Designing a nanobody against a VCBS repeat-containing protein

How does a binder grip a surface that mixes aromatic rings, small polar groups and charges? This site, on a VCBS repeat-containing protein from Rhodobacterales, poses that problem: its strands carry tyrosines, threonines and charged residues, while a neighboring loop exposes leucines.

Target sequence: MRRFALPALMLATTPALADMVGQPLATDLNGDRRAEVFTLQHNGDGSADLSITDTGGRGILAQDIAWIGGPGQEPELGLAPNGSVTLTSKNDSVGRNRWFLTLTIAWRDNAYRVAGYTYTWYDTLDLAAYGVCDINLLTGRGTARIGDAAAQPVTVPRGAPAVTDWKEAAFRLPPACQG

Starting nanobody: QVQLQESGGGLVMTGGSLRLSCAVSGRGFNPLAFAWFRQAPGKEREFVSGMLLKDGSTYSADSVKDRFTISRDKTKNTVYLQMNSLKPEDTAVYYCAALVPWIDSLTGKPFIHLYWGQGTQVTVSS

The two are predicted to dock like this:
């Protein structure tokens, strides 16, 4: 028990850029004709943080925006053809219930907002039990489809939060989205 | 579009064996899983056996788990159901299914859908 003198330099050598998850994305999301750079960073507690910076070095940090499920299950940024930024997290490797979650990020009311929530799930022990839930957080309206059933409407409280206010664990998935 | 075509069904005696095949065709097709389902006359379609493609793990319903085995030949793009120790209650139409994810090309959003074959009849006689 006399091995507690670890070199402090080993703990101090983890810079923020070394914690980057996936590839950065550059796009003009806020419409100012200058690209912002979107990056995901591992925050050390099983989540990713999203950094959005402009060419002047100004930026925001959205903490704990996406779950990290370990190697091979890291979240990804994407650019939708409609110009929105997507952030997809997943569990496709562990346990009975598997899922993909895509947040759609848009510029509204002078903020980067979580404007869309798309949740896809399946049960590995009953593959006919699967579903898609697609919610517009700007309107609070969406649809849920379970298996071969017709899509049904769902509602959530209106108000797409800013990315800095988004906490995935605090979002209450509508019961119709879970089967 | 993905297409699934079952074959190998037929009449078999109690205690016998049968191997079903499911030929998989289509472009841009990356399934998450394959499964076999069955539907007896007057009953709901039920899960029989499945395979997750990420790690190759398999699962079968309790009623068949020691008798039926799902497998896949990647080179032939074919999924199989080996059925041993057949019983009259195994009589049903057997369906191959594939759970397929895809990204909506307009919105970038993930979707999944379960695709079905047309079915093959298995009849187990006394």
């Amino acid at each position: 028990m006399r091995r507690f003198a670890l070199p402090a330099l080993m703990l101090a050598t983890t810079p923020a850029l070394a914690d980057m998850v996936g590839q950065p994305l550059a796009t003009d999301l806020n419409g100012d004709r200058r690209a912002e750079v979107f990056t995901l960073q591992h925050n050390g507690d099983g989540s990713a943080d999203l950094s959005i910076t402009d060419t002047g070095g100004r930026g925001i940090l959205a903490q704990d925006i996406a779950w990290i499920g370990g190697p091979g299950q890291e979240p990804e940024l994407g650019l939708a053809p409609n110009g929105s930024v997507t952030l997809t997290s997943k569990n496709d490797s562990v346990g009975r219930n598997r899922w993909f979650l895509t947040l759609t990020i848009a510029w509204r009311d002078n903020a980067y907002r979580v404007a869309g929530y798309t949740y896809t799930w399946y049960d590995t022990l009953d593959l006919a039990a699967y579903g898609v839930c697609d919610i517009n957080l700007l309107t609070g309206r969406g649809t849920a489809r379970i298996g071969d059933a017709a899509a049904q409407p769902v509602t959530v409280p209106r108000g797409a939060p800013a990315v800095t206010d988004w906490k995935e664990a605090a979002f209450r998935l509508p019961p119709a989205c879970q089967g | 579009q993905v297409q699934l075509q079952e074959s190998g069904g037929g009449l078999v005696m109690t205690g016998g064996s049968l191997r079903l095949s499911c030929a998989v065709s289509g472009r841009g097709f990356n399934p998450l899983a394959f499964a076999w389902f069955r539907q007896a006359p007057g009953k709901e379609r039920e899960f029989v056996s499945g395979m997750l493609l990420k790690d190759g793990s398999t699962y079968s319903a309790d009623s068949v788990k020691d008798r039926f085995t799902i497998s896949r030949d990647k080179t032939k793009n074919t999924v199989y159901l080996q059925m041993n120790s057949l019983k009259p209650e195994d009589t049903a139409v057997y369906y191959c299914a594939a759970l397929v994810p895809w990204i909506d090309s307009l919105t970038g959003k993930p979707f999944i859908h379960l695709y079905w074959g047309q079915g093959t009849q298995v009849t187990v006689s006394s």

Nothing here is tested in an assay; all structures and effects on binding are a model's predictions. Residues are numbered sequentially along each chain, not by an antibody scheme. Edits are always to the binder, and each design is compared with the reference, the best design so far, initially the starting nanobody.

1. Ala33 in CDR1 touches target Leu127, while Leu114 in CDR3 lies against target Ala128 and Tyr130, with a backbone hydrogen bond to the latter. What does A33V + L114E do? Result: It comes out far behind in the prediction. The model cannot place the binder reliably. A charge may suit Leu114's nonpolar seat poorly, though valine could also crowd position 33.

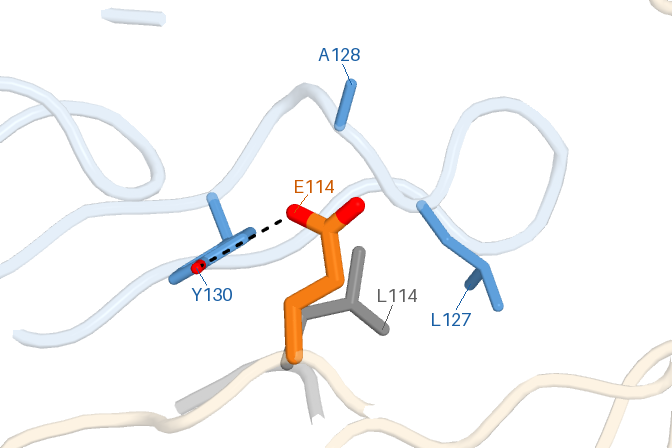
L114E beside target Leu127, Ala128 and Tyr130, with the old side chain gray, the new one orange and target residues blue. In every panel, a dashed line is a polar contact in that particular model; the text goes by what most predictions agree on, which may be fewer bonds.

2. Leu99 in CDR3 rests against target Tyr122 and Tyr130, the ring Leu114 also touches. How does L99I + L114Y fare? Result: Predicted affinity falls sharply, and no dependable binding mode emerges. Both positions remain largely hydrophobic, so shape may matter: isoleucine branches nearer the backbone, and tyrosine is bulkier than leucine.

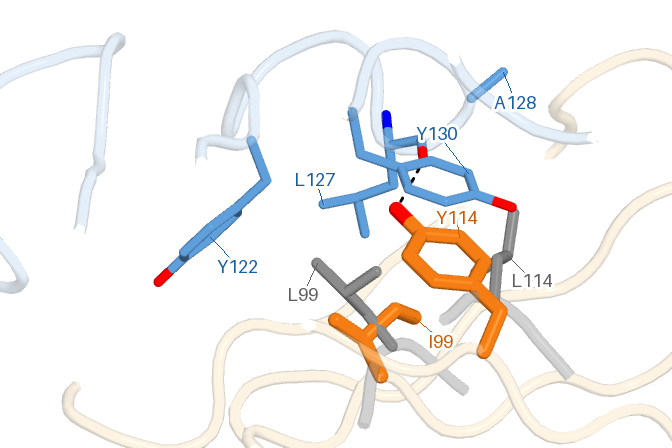
L99I and L114Y with target Tyr122, Leu127, Ala128 and Tyr130.

3. Lys54 in CDR2 forms a salt bridge with target Asp92 and a hydrogen bond to Ser93; Leu114 meets target Ala128 and Tyr130. What follows from K54L + L114F? Result: The pair is computed to be strongly unfavorable. Leu54 merely touches Ser93. Phe114 contacts target Leu127 and Tyr130 but loses Ala128 and the backbone hydrogen bond, while binder Phe47 gains Leu127. The ring may displace the CDR3 backbone, although neither edit is isolated.

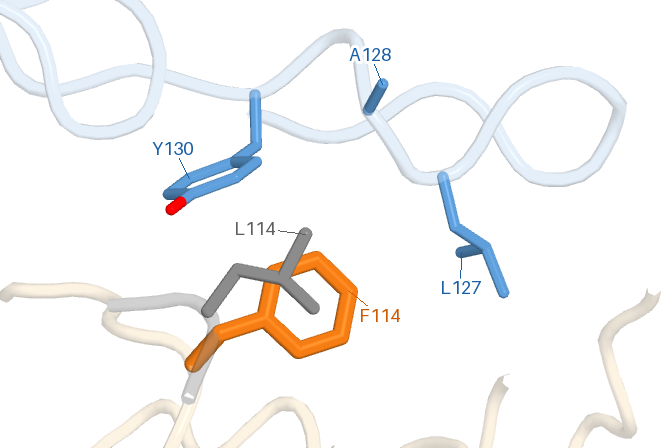
L114F among target Leu127, Ala128 and Tyr130.

4. Phe34 in CDR1 grazes target Leu127, and Ile112 in CDR3 sits against target Thr120, Tyr122 and Tyr130. Where does F34W + I112R land? Result: Far behind in the prediction, with the binder's position uncertain. Arginine plausibly fits badly where a compact hydrocarbon meets the tyrosines; tryptophan's bulk may contribute.

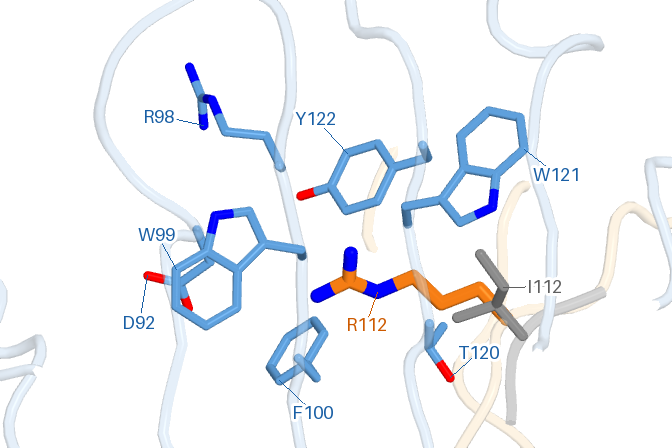
I112R laid onto the reference's pose, near target Phe100, Thr120 and Tyr122.

5. In CDR2, Lys54 pairs with target Asp92 and Tyr59 leans on target Leu125. What is the effect of K54R + Y59I? Result: Predicted affinity is essentially unchanged, so the reference stays. Arg54 touches target Gln73 and Ser93 without a salt bridge, Ile59 keeps Leu125, and binder Ala35 and Phe47 pick up target Leu127. The salt bridge seems dispensable, unless these gains offset its loss.

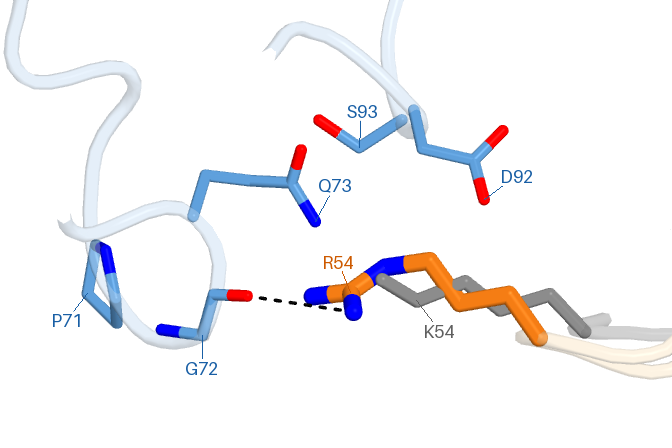
K54R near target Gln73, Asp92 and Ser93.

6. Ala33 contacts target Leu127, and Leu99 contacts target Tyr122 and Tyr130. How does A33I + L99P compare? Result: It is predicted to destabilize the complex greatly, leaving no trustworthy arrangement. Proline shortens the side chain and constrains the backbone, while isoleucine may overfill alanine's space.

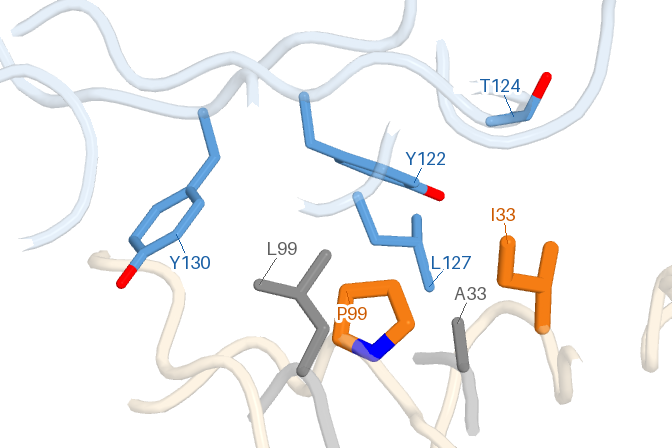
A33I and L99P with target Tyr122, Leu127 and Tyr130.

7. Leu99 and Ile112 both lie against target Tyr122 and Tyr130. What happens with L99P + I112S? Result: Predicted affinity drops steeply, and the model settles on no clear placement. Shrinking both side chains probably removes much of the hydrophobic cover over those rings.

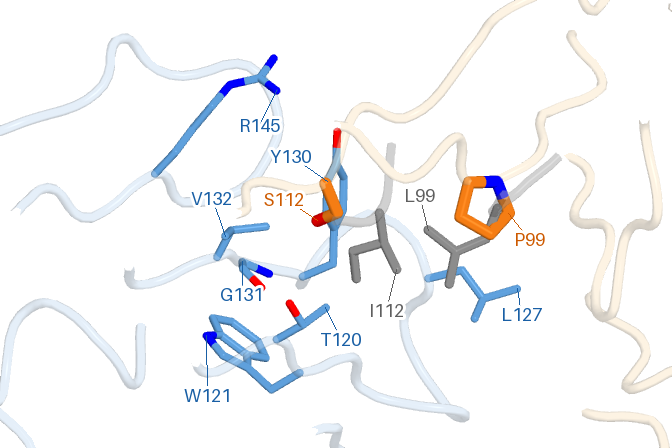
L99P and I112S laid onto the reference's pose, near target Thr120, Leu127 and Tyr130.

8. Lys109 in CDR3 touches target Thr118 and forms a salt bridge with Asp134; Ile112 covers target Thr120 and the tyrosines. What does K109R + I112R bring? Result: The design is computed to be highly unfavorable, with no reliable geometry. K109R preserves charge, so suspicion falls more on I112R, shared with design 4.

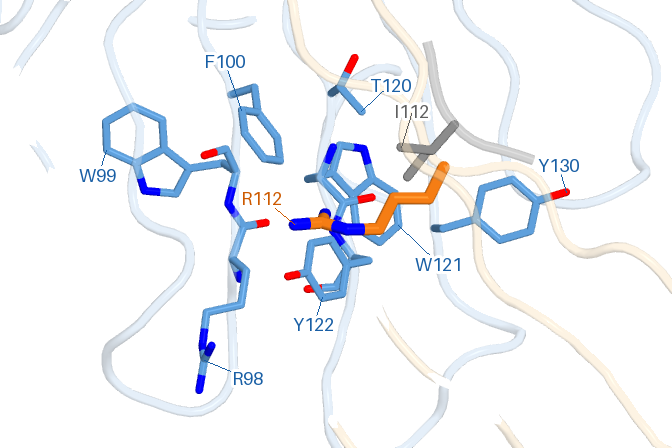
I112R laid onto the reference's pose, among target Phe100, Thr120, Tyr122 and Tyr130.

9. Lys54 bonds to target Asp92 and Ser93, and Phe111 in CDR3 rests on target Val132. How does K54S + F111M fare? Result: It comes out ahead in the prediction and becomes the reference, carrying both edits forward. Ser54 touches Asp92 without a salt bridge, and Met111 only brushes target Thr120 and Val132. These sparser contacts do not explain the gain.

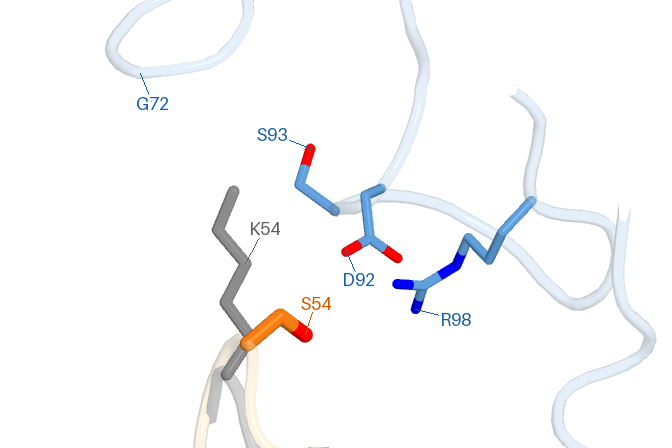
K54S near target Asp92, Ser93 and Arg98.

10. Tyr59 touches target Leu125, whereas Pro101 in CDR3 has no lasting target contact. What follows from Y59H + P101L? Result: Predicted affinity rises, and both edits join the reference. His59 keeps Leu125, Leu101 reaches target Phe100, and binder Ile112 adds target Gly131. Covering an aromatic ring with leucine is a plausible source of the gain, though His59 may share the credit.

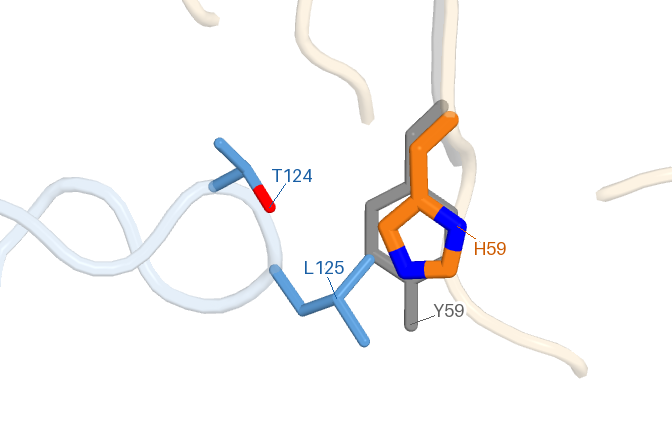
Y59H beside target Thr124 and Leu125.

11. Leu52 in CDR2 contacts target Thr124, and Gly108 in CDR3 skims target Pro81 and Thr86. What does L52I + G108D do? Result: The prediction is about level, and neither edit is kept. Ile52 adds target Leu127; Asp108 meets target Leu79 and Ala80 and hydrogen-bonds to Thr86; binder Asp55 gains a salt bridge with target Arg98. The cost of stripping water from charged groups may cancel these additions.

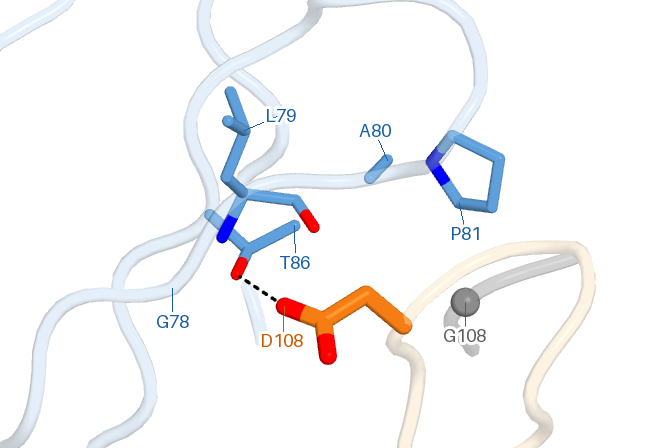
G108D with target Leu79, Ala80, Pro81 and Thr86.

12. Asn30 in CDR1 makes no persistent target contact, and Leu106 in CDR3 just reaches target Pro81. Where does N30S + L106F land? Result: Predicted affinity hardly moves, and the reference stands. Ser30 stays clear of the target, while Phe106 only grazes target Pro81 and Asn82. Both positions appear peripheral.

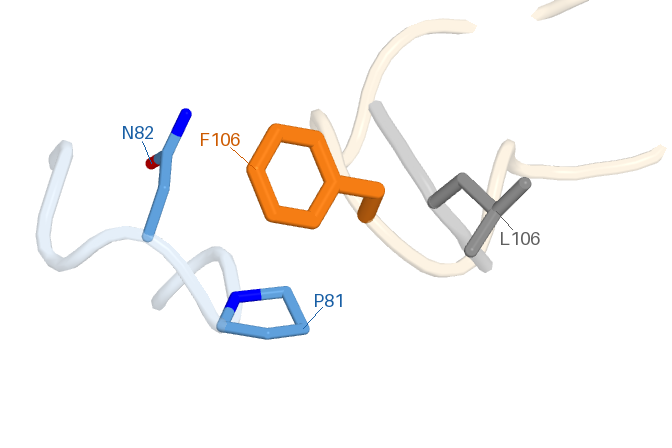
L106F near target Pro81 and Asn82.

13. Leu101 lies on target Phe100, and His113 in CDR3 now hydrogen-bonds to target Tyr130. How does L101W + H113D compare? Result: The pair is predicted to stabilize the complex and enters the reference. Trp101 spans target Thr88, Phe100 and Thr120, hydrogen-bonding to Thr120. Asp113 keeps the Tyr130 bond and adds a salt bridge with target Arg145. Both look complementary: a broad ring with a polar NH on a mixed patch, and an acid facing a base.

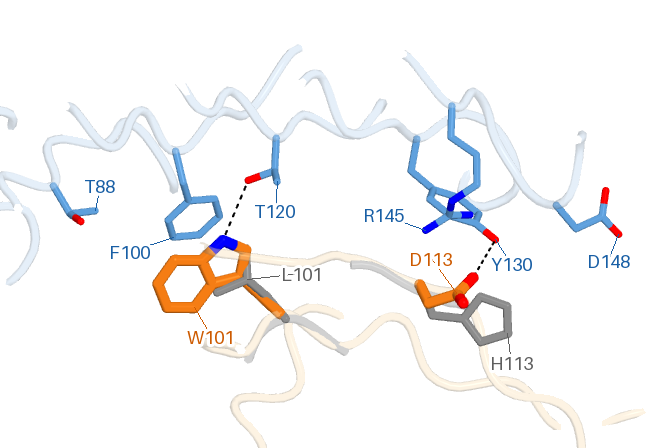
L101W and H113D with target Thr88, Phe100, Thr120, Tyr130 and Arg145.

14. Trp101 covers target Thr88, Phe100 and Thr120, while Pro110 in CDR3 sits on target Thr102 and Thr118. What is the effect of W101M + P110T? Result: The design comes out behind in the prediction. Met101 retains only Phe100. Thr110 touches Phe100 and hydrogen-bonds to Thr102 but leaves Thr118, and binder Asp113 loses its bond to target Tyr130. The new bond apparently cannot replace tryptophan's breadth or proline's rigidity.

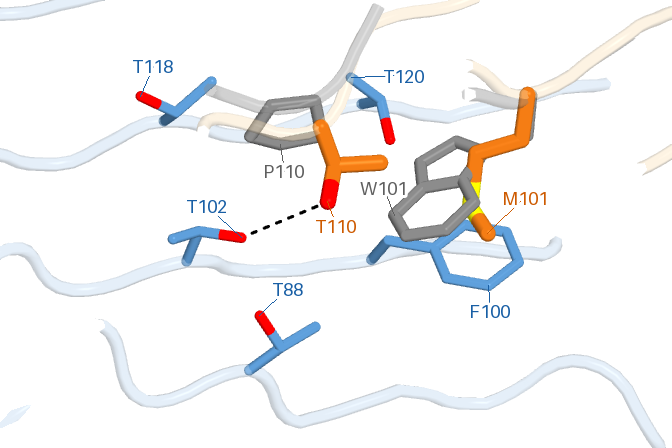
W101M and P110T over target Thr88, Phe100, Thr102, Thr118 and Thr120.

15. Leu32 in CDR1 rests against target Phe100 and Tyr122; Asp113 bonds to target Tyr130 and Arg145. What happens with L32N + D113Y? Result: Predicted affinity falls. Asn32 trades the rings for a hydrogen bond to target Asp92, and Tyr113 only brushes its former partners. Binder Ser54 loses target Asp92 and a hydrogen bond to Arg98, though binder Phe37 gains target Leu127. Lost ring cover and the missing salt bridge may both count.

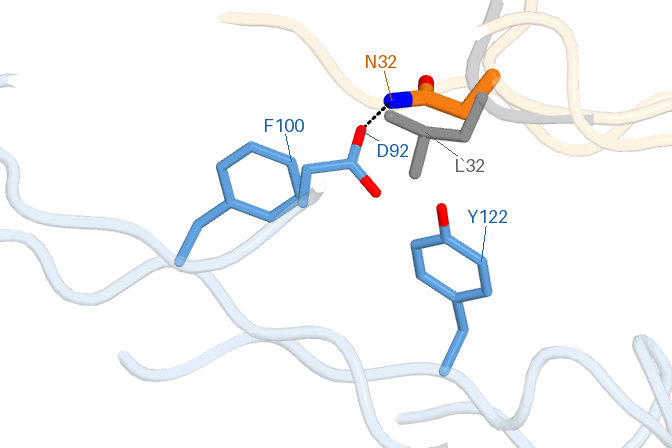
L32N among target Asp92, Phe100 and Tyr122.

16. Leu32 meets target Phe100 and Tyr122. Ile112 contacts target Thr120, Tyr122, Tyr130 and Gly131, with a backbone hydrogen bond to Arg145. What does L32D + I112Y bring? Result: It is computed to be severely unfavorable, and the binder cannot be placed with confidence. A charge beside aromatic rings, or an oversized side chain at 112, could be responsible.

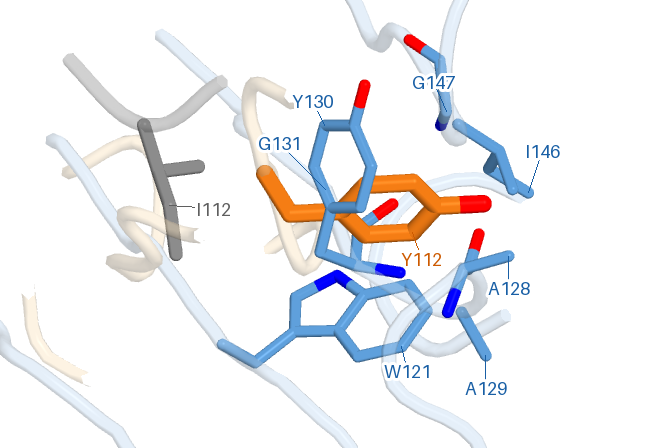
I112Y laid onto the reference's pose, near target Trp121, Tyr130 and Gly131.

17. Leu32 covers target Phe100 and Tyr122, and Lys109 pairs with target Asp134. How does L32D + K109R fare? Result: It comes out far behind in the prediction. Arg109 preserves the salt bridge, but Asp32 leaves the rings and lies near the like-charged target Asp92. Binder Ser54 again loses target Asp92 and Arg98. Position 32 is the likelier cause.

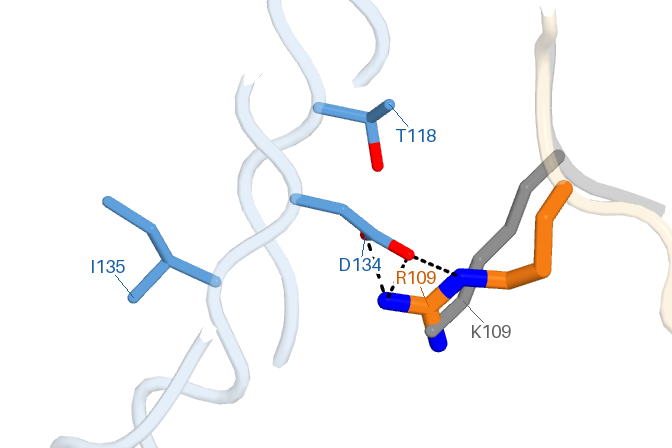
K109R beside target Thr118 and Asp134.

18. Leu32 contacts target Phe100 and Tyr122, while Gly50 in CDR2 skims target Leu127. What follows from L32D + G50S? Result: The pair is predicted to destabilize the complex markedly. Asp32 scarcely reaches Tyr122, and binder Ser54 loses the same partners. Ser50 settles against Leu127 and binder Trp101 adds target Arg98, Trp99 and Tyr122, evidently without compensating. Large predicted losses with different companion edits point to L32D, probably through lost hydrophobic contact.

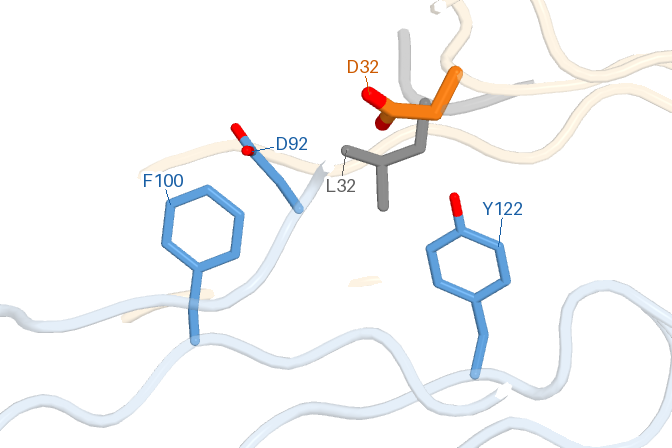
L32D with target Asp92, Phe100 and Tyr122.

Design 13 is the best overall. It carries K54S + Y59H + P101W + F111M + H113D relative to the start, comes out far ahead of it in the prediction, and has a confidently modelled interface.

Final nanobody: QVQLQESGGGLVMTGGSLRLSCAVSGRGFNPLAFAWFRQAPGKEREFVSGMLLSDGSTHSADSVKDRFTISRDKTKNTVYLQMNSLKPEDTAVYYCAALVWWIDSLTGKPMIDLYWGQGTQVTVSS

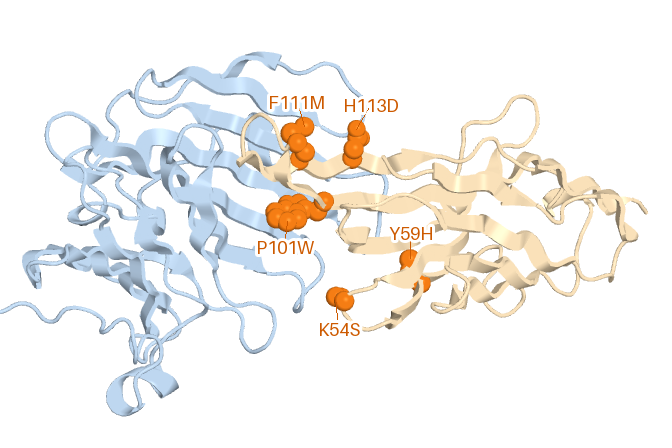
The final complex, with the target pale blue, the binder pale orange and side chains that differ from the start as orange spheres.

What does this target want? Since edits come in pairs, individual preferences remain inferences. The predictions favor aliphatic side chains over the target's Phe100, Tyr122 and Tyr130, supplied by binder Leu32, Leu99, Ile112 and Leu114, with small Ala33 beside target Leu127. They favor tryptophan at binder position 101, spanning target Phe100 and nearby threonines, and proline at 110. Charges are favored opposite a partner: binder Lys109 facing target Asp134, and binder Asp113 facing target Arg145. Binder position 54 does well with serine and seems to need no salt bridge, while 30, 59 and 106 appear tolerant. The predictions argue against charge or polarity at binder positions 32, 112 and 114, aromatic bulk at 112 and 114, and proline at 99.